The target is complement factor H from Archelosauria, possibly just one domain of it: MIGSRKIECIDGEWTSSPSCIEEEKTCGLPPLITKGSAVNIVHHQYVHGDIVEYECEENYVMTGPKTVNCLSGEWTSLPSCAGKLFR

The starting binder is an antibody Fv, with heavy-chain and light-chain variable domains: VH: QVQLQQSGPELVRPGVSVKISCKGSGYFSTNQRIHWVKQSHAESLEWIGVIKPSNGETNYNQKFKDKATMTVDISSSTAYLELARLTSEDSAIYYCARSEGADHYMDYWGQGTLVTVSS VL: DIVMTQTPKFLLVSAGDKVTITCKASQSISVYVTWYQQKPGQSPKLLIYYASNRHTGVPDRFTGSGYGTDFTFTISTVQAEDLAVYFCQQGLLYPRTFGGGTKVEIK

The predicted pose of the binder on its target:
């Protein structure tokens, strides 16, 4: 159970009852990626709707989304950081 | 070669302000950040805050929010720490340090600037 | 603020000894611990980041491990040049906080 919210599951409908509780799933911390990481981490764990931003280390170029979302206990697609040899 | 060159020692009276500089050896990269750290004695390090030069974003340690102001001059690749209304408790060595990509750790440190507040 | 409790406060060892320093975080910080070395009269120098990764040029004798709240830093065979104060730092949440340091002296 996360936070103080309780959700009852009865035949596809939600109610407030302790007999059927769907826990809000957390994503935990944003995953580390090779040569990059999430910035401005402000929570010990993240919940649905939270957003984090990734940055690559110096001389690495990001591919994929800079912004990553926590959706129902899973992070959306993470970026990757690739080596940069250009001037 | 990463180099952070800090301004020289300051000896000041209580109540004045001081502005310490930290100059990088090249342009600040897009994701580079500059941290400031206070060392009051050999076994006491306190993080003051961090600034991202590319967009001016800051995060301050709340303990220093009314004491310290971090700024950057991008054209000169120089970060600044201003300490206001100094007291003897502000006497310390102040370091700038950088991080790259994210600000979870500091990979290179300046040589430090000694600030002495005389009674 | 996350408190980093670093032990011991000092060690007196002989060259060749194994040095072990620990840090305990007041709440979980995952792998976001960093270890610094500060030699006399110098600024801190990065040794280990993300608990176990050695920074470029750091000798193999320096290692780190841990996850969550309990972290260990080890010098497998201490050398005379390793005389320094060592600090852990948590980097998960703001403000960043440091352990109280461990002074390592060589007999």
């Amino acid at each position: 159970m996360i936070g103080s919210r309780k959700i009852e599951c009865i035949d596809g409908e939600w109610t407030s009852s302790p007999s059927c509780i769907e826990e809000e799933k957390t994503c935990g911390l944003p995953p580390l990626i090779t040569k990059g990481s999430a910035v401005n981490i402000v929570h010990h764990q993240y919940v649905h709707g939270d957003i984090v931003e990734y940055e690559c280390e110096e001389n690495y170029v990001m591919t994929g989304p800079k912004t990553v979302n926590c959706l129902s206990g899973e992070w959306t697609s993470l970026p990757s950081c690739a080596g940069k040899l250009f001037r | 070669q990463v180099q952070l060159q800090q301004s020289g020692p300051e000896l000041v009276r209580p109540g004045v302000s001081v502005k310490i500089s930290c100059k990088g050896s090249g342009y600040f990269s897009t994701n580079q950040r500059i941290h400031w750290v206070k060392q009051s004695h050999a076994e006491s390090l306190e993080w003051i805050g961090v600034i991202k030069p590319s967009n001016g974003e800051t995060n301050y340690n709340q303990k220093f929010k009314d004491k310290a102001t971090m700024t950057v001059d991008i054209s000169s690749s120089t970060a600044y720490l201003e300490l206001a209304r100094l007291t003897s408790e502000d006497s310390a060595i102040y370091y700038c340090a950088r991080s790259e990509g994210a600000d979870h750790y500091m990979d290179y440190w300046g040589q430090g600037t000694l600030v002495t507040v005389s009674s | 603020d996350i408190v980093m409790t670093q032990t011991p406060k000092f060690l007196l060892v002989s060259a060749g000894d194994k040095v072990t320093i620990t840090c305990k975080a007041s709440q979980s910080i995952s792998v976001y611990v960093t270890w610094y070395q500060q030699k006399p009269g110098q600024s801190p120098k990065l040794l280990i980041y993300y608990a176990s990764n050695r920074h470029t040029g750091v000798p193999d004798r320096f290692t780190g491990s841990g996850y969550g709240t309990d972290f260990t830093f080890t010098i497998s065979t201490v050398q005379a040049e390793d005389l320094a104060v060592y600090f852990c730092q948590q980097g998960l949440l703001y403000p960043r906080t440091f352990g109280g340091g461990t002074k390592v002296e060589i007999k």

The site has two contrasting parts. Target Leu29, Leu32 and Ile41 through His43 offer a largely hydrophobic surface to the light chain, while acidic target Glu55 and Glu58 form salt bridges with the heavy chain. Numbering runs sequentially along each chain rather than following an antibody scheme.

All structures and binding effects here are predicted by computation, not measured. Each step is compared with the parent, the best design so far.

## Step 1: Light-chain 31

Light-chain Val31 to Phe, in CDR-L1, ranks far worse. The valine only grazes target Leu32, and the variant yields no reliable model of the complex. There may be too little room for a ring. Val31 stays.

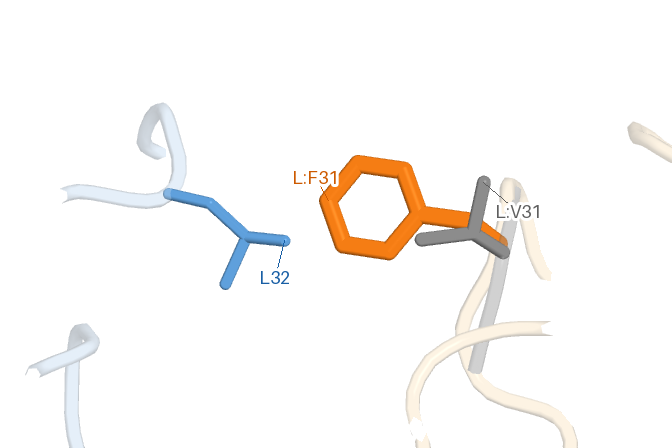
Light-chain Val31 to Phe beside target Leu32, with the old side chain gray, the new one orange and target residues blue. The close-ups each come from a single predicted structure, whose polar contacts are dashed; only those that persist from model to model count as bonds in the text.

## Step 2: Light-chain 93

Light-chain Leu93 to Phe, in CDR-L3, ranks far better and becomes the parent. Leucine rests against target Ile41, Val42 and His43; phenylalanine keeps those contacts and also reaches His44. The broader, flatter side chain probably covers this stretch more completely.

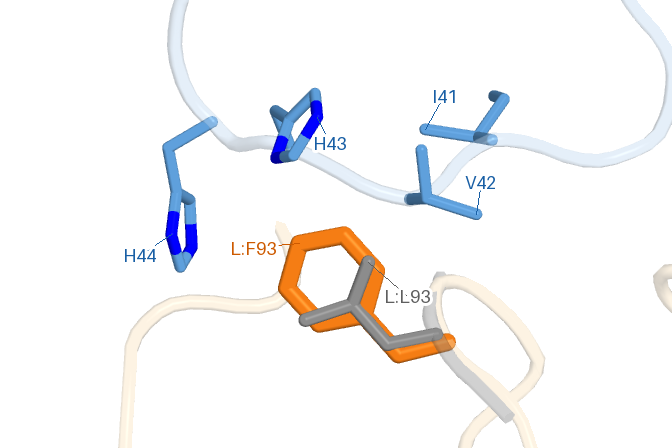
Light-chain Leu93 to Phe with target Ile41, Val42, His43 and His44.

## Step 3: Light-chain 28

Changing light-chain Ser28 to Asp, in CDR-L1, leaves the ranking about the same, and the parent stands. Both residues hydrogen-bond to target His44 through their backbone, which may be why the side chain matters little.

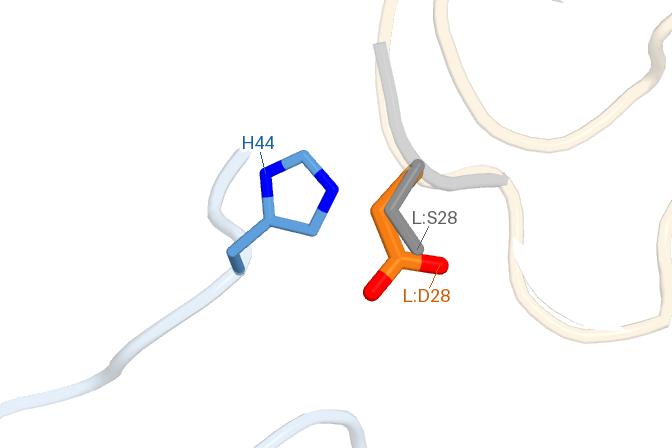
Light-chain Ser28 to Asp beside target His44.

## Step 4: Heavy-chain 101 and light-chain 92

Heavy-chain Gly101 to Ala in CDR-H3 and light-chain Leu92 to Ile in CDR-L3 are together expected to hurt badly, so neither is kept. In the parent, the glycine skims target Ser37, Val39 and Glu55 through Glu57, while the leucine lies against target Leu29 and Ile41. The variant cannot be placed with confidence. An added methyl group or a shifted branch could spoil a close fit, but their effects cannot be separated.

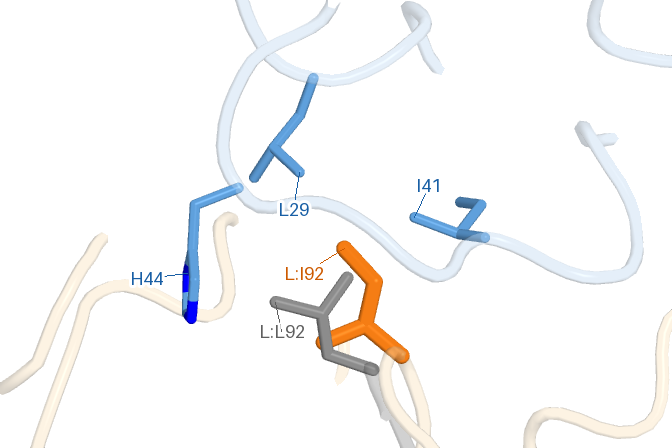
Light-chain Leu92 to Ile with target Leu29, Ile41 and His44.

## Step 5: Heavy-chain 100 and light-chain 28

Heavy-chain Glu100 to Thr, in CDR-H3, combined with light-chain Ser28 to Asp, ranks better. Both carry forward.

Threonine preserves the packing against target Glu57 and Glu58 and the hydrogen bond to the Glu58 backbone, without holding a negative charge beside that acid. Heavy-chain Tyr105 also gains a hydrogen bond to target Glu57. Light-chain Asp28 keeps its backbone bond and was neutral alone, so the gain probably comes from Thr100, plausibly through reduced repulsion.

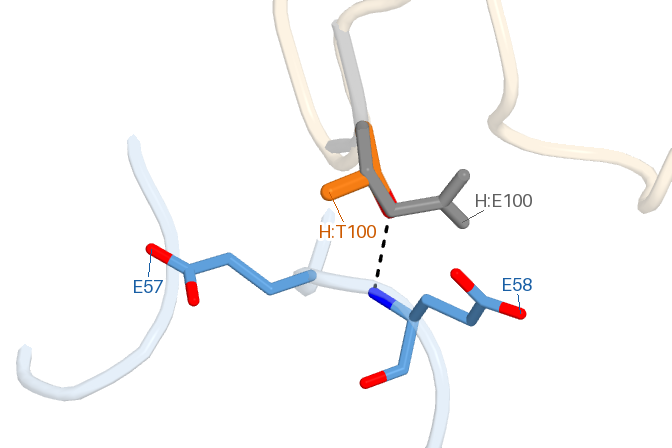
Heavy-chain Glu100 to Thr with target Glu57 and Glu58.

## Step 6: Light-chain 28

Light-chain Asp28 to Ile ranks about level with the parent, and Asp28 remains. The backbone hydrogen bond to target His44 survives even this swap from charged to hydrophobic.

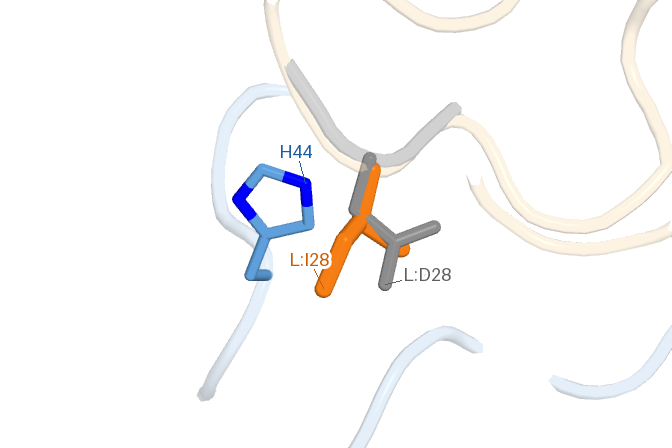
Light-chain Asp28 to Ile beside target His44.

## Step 7: Heavy-chain 57 and 101

With heavy-chain Glu57 to Lys in CDR-H2 and heavy-chain Gly101 to Lys, the design ranks far worse and is dropped. Heavy-chain position 57 has no lasting target contact before or after. Lys101 replaces glycine's light touches with packing against target Val39 and a salt bridge to target Glu53, but sits near positively charged target Lys66.

Target Glu55 also loses its salt bridges to heavy-chain Arg33 and Lys52 and its packing with heavy-chain Asn31. New hydrogen bonds form elsewhere, but apparently do not make up for the rearrangement.

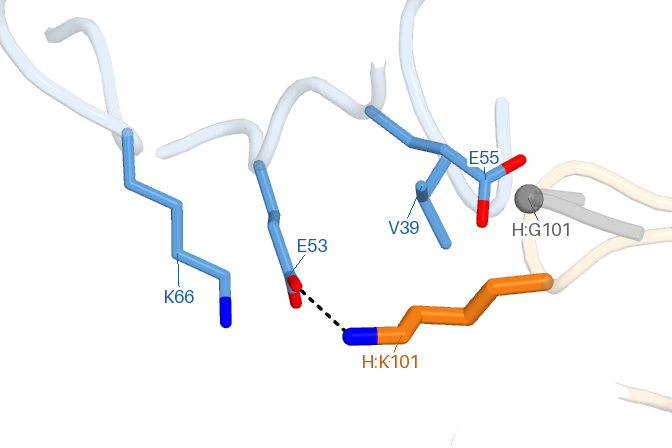
Heavy-chain Gly101 to Lys with target Val39, Glu53, Glu55 and Lys66, the old binder overlaid on the new pose.

## Step 8: Heavy-chain 33 and 98

Pairing heavy-chain Arg33 to Lys in CDR-H1 with heavy-chain Arg98 to Asn in CDR-H3 is expected to hurt greatly. Lys33 retains the salt bridge to target Glu55, but the short, neutral Asn98 loses the one to target Glu58. That loss is a plausible cause, although neither substitution is tested alone and neighbouring contacts shift too. Both arginines stay.

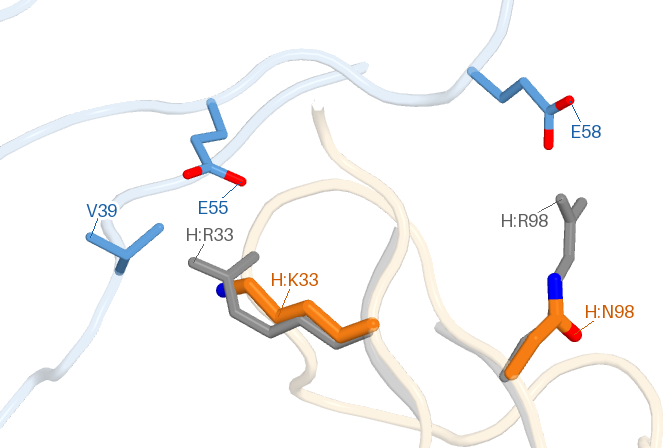
Heavy-chain Arg33 to Lys and Arg98 to Asn with target Val39, Glu55 and Glu58.

## Step 9: Heavy-chain 100 and light-chain 30

Heavy-chain Thr100 to Tyr and light-chain Ser30 to Tyr, in CDR-L1, are together expected to help, giving a new parent. Tyr100 still lies against target Glu57 and Glu58, though the bond to the Glu58 backbone goes. Where Ser30 only brushes target Leu29, Tyr30 packs against both Leu29 and His44 and hydrogen-bonds to the histidine.

Nearby hydrogen bonds change hands: target His44 trades light-chain Asp28 for Gln27, and target Glu57 trades heavy-chain Tyr105 for light-chain Tyr49. The added coverage by Tyr30 may explain the gain, but either tyrosine could contribute.

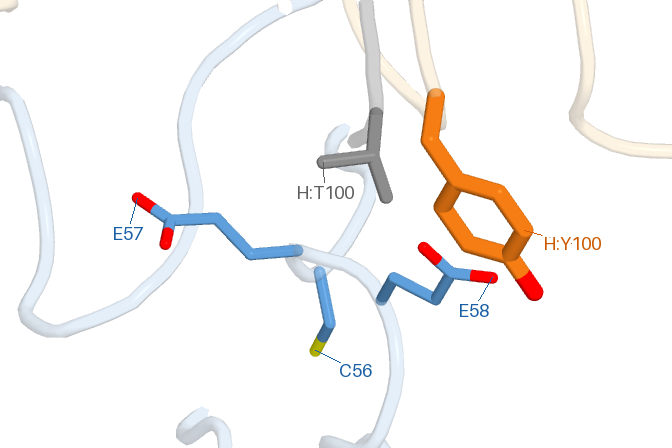
Heavy-chain Thr100 to Tyr with target Cys56, Glu57 and Glu58.

## Step 10: Heavy-chain 104

Heavy-chain His104 to Arg, in CDR-H3, ranks far worse and is discarded. Like histidine, arginine bonds to the backbone of target Ala38 and rests on target Ile41. It gains a hydrogen bond to target Ser37 as light-chain Tyr50 loses its own. That exchange does not readily explain so large a drop.

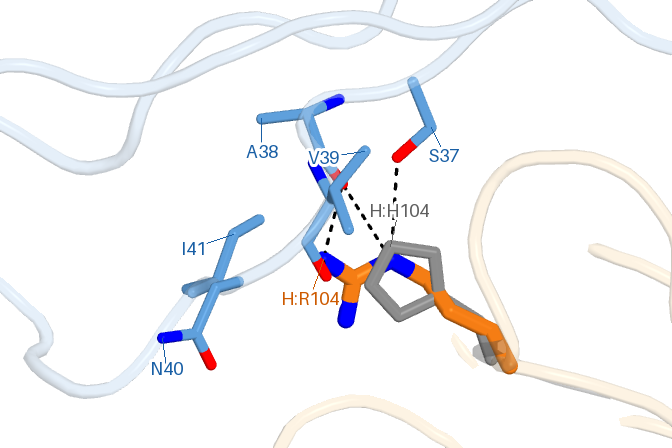
Heavy-chain His104 to Arg with target Ser37 through Ile41.

## Step 11: Heavy-chain 104

The substitution of heavy-chain His104 to Pro is expected to hurt severely, so histidine stays. No dependable pose emerges. Proline cannot donate a hydrogen bond to target Ala38, and its constrained backbone may reshape the loop.

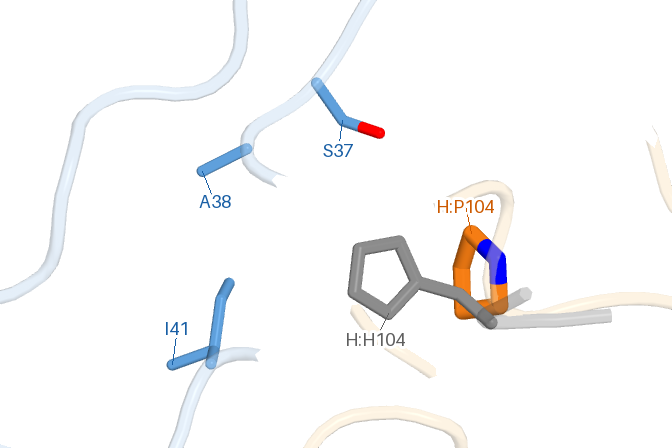
Heavy-chain His104 to Pro with target Ser37, Ala38 and Ile41, the variant overlaid on the parent's pose.

## Step 12: Light-chain 30 and 50

Light-chain Tyr30 to Trp plus light-chain Tyr50 to Phe, in CDR-L2, ranks worse, and both tyrosines remain. Trp30 still covers target Leu29 and His44, and Phe50 still meets target Leu32. However, their respective hydrogen bonds to target His44 and Ser37 disappear, suggesting that at least one tyrosine hydroxyl matters.

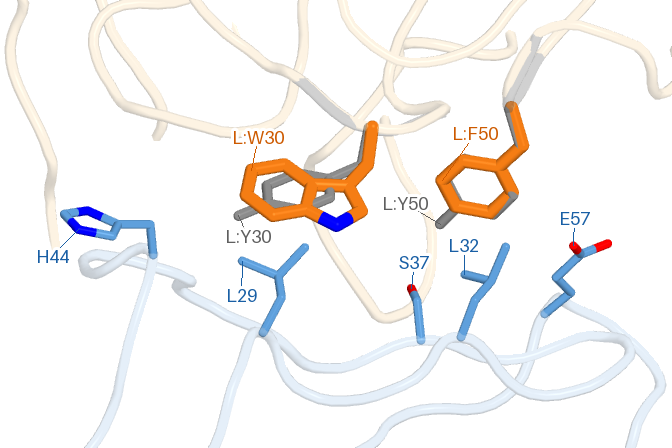
Light-chain Tyr30 to Trp and Tyr50 to Phe with target Leu29, Leu32, Ser37, His44 and Glu57.

## Step 13: Light-chain 30 and 93

A design carrying light-chain Tyr30 to Asn and Phe93 to Ile ranks far worse and is set aside. Asn30 keeps contact with target Leu29 but lets go of His44. Ile93 merely grazes target Val42 and His44, whereas phenylalanine spans Ile41 through His44. Lost aromatic coverage is the likely cause, though each position's share is unknown.

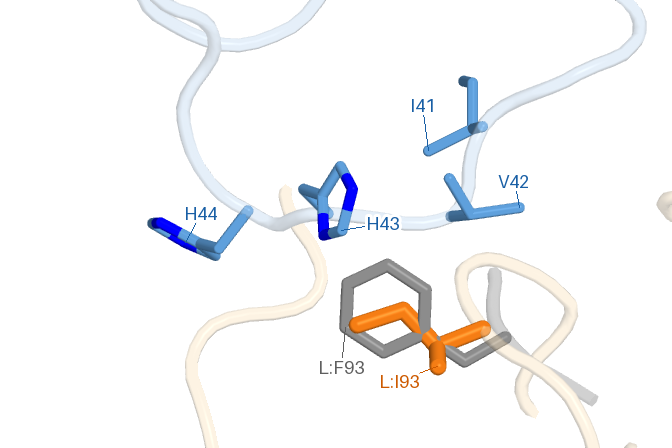
Light-chain Phe93 to Ile with target Ile41 through His44.

## Step 14: Heavy-chain 98 and 101

Together, heavy-chain Arg98 to Leu and Gly101 to Asn rank far worse, leaving the parent unchanged. Leu98 forfeits the salt bridge to target Glu58. Glycine only skims target Glu55 and Cys56, whereas Asn101 settles against target Glu57, which loses contacts with heavy-chain Tyr100 and light-chain Tyr49. The missing charge, crowding in the loop, or both could be responsible.

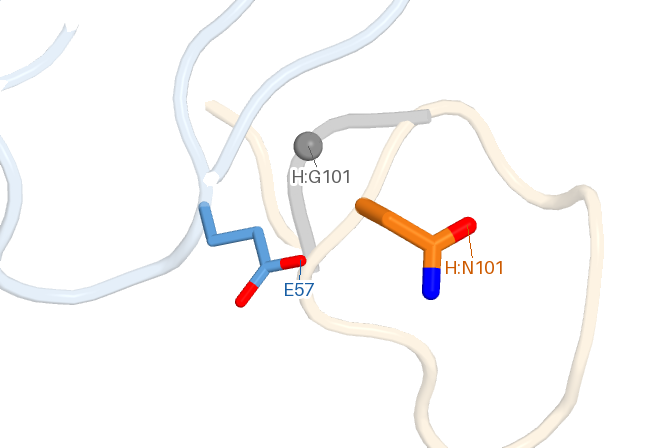
Heavy-chain Gly101 to Asn beside target Glu57, the old binder overlaid on the new pose.

## Step 15: Light-chain 28

Light-chain Asp28 to Gln is expected to make little difference and is not adopted. Glutamine packs against target His44, which aspartate hardly reaches, but the extra contact brings no clear predicted benefit.

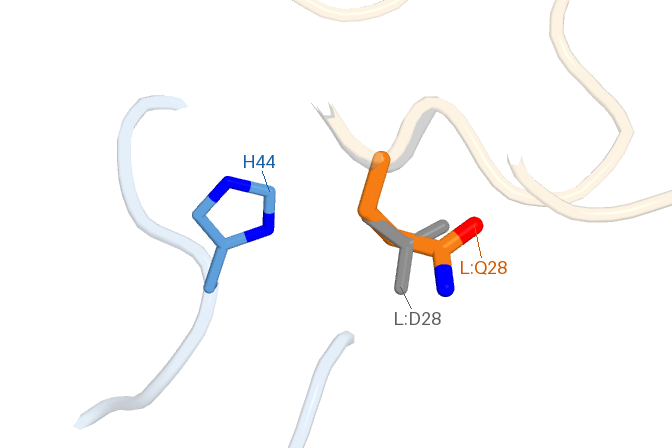
Light-chain Asp28 to Gln beside target His44.

## What the predictions favor

The best design comes from step 9: VH: QVQLQQSGPELVRPGVSVKISCKGSGYFSTNQRIHWVKQSHAESLEWIGVIKPSNGETNYNQKFKDKATMTVDISSSTAYLELARLTSEDSAIYYCARSYGADHYMDYWGQGTLVTVSS VL: DIVMTQTPKFLLVSAGDKVTITCKASQDIYVYVTWYQQKPGQSPKLLIYYASNRHTGVPDRFTGSGYGTDFTFTISTVQAEDLAVYFCQQGLFYPRTFGGGTKVEIK

It carries heavy-chain Glu100 to Tyr and light-chain Ser28 to Asp, Ser30 to Tyr and Leu93 to Phe. It ranks far better than the start, with a confidently predicted interface.

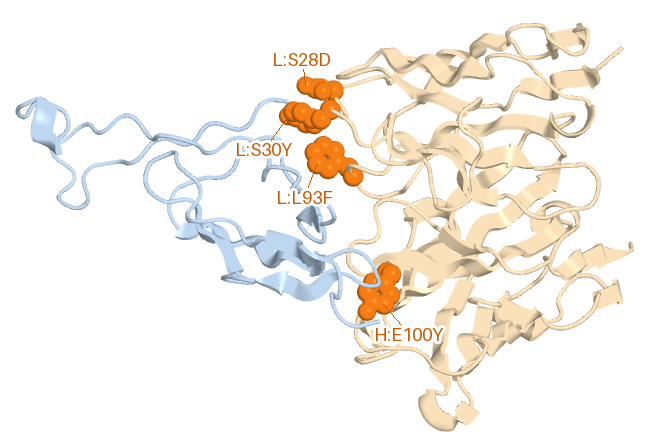
The final complex, with the target pale blue, the binder pale orange and side chains that differ from the start as orange spheres.

On the hydrophobic side, the predictions favor well-placed aromatics. The clearest case is light-chain Phe93 across target Ile41 through His44. Paired substitutions also support light-chain Tyr30 and Tyr50, which combine packing with hydrogen bonds. Light-chain Tyr32 and Leu92 cover target Leu29 and Ile41, while light-chain position 28 tolerates varied side chains.

Between the two regions, heavy-chain His104 is preferred over arginine or proline. Beside target Glu58, the predictions favor positive heavy-chain Arg98 and an uncharged residue at heavy-chain 100.

They argue against phenylalanine at light-chain 31 and against shrinking light-chain 30 and 93 together. Heavy-chain 101 looks safest as glycine: every design that enlarges it ranks far worse, although each also carries a second substitution.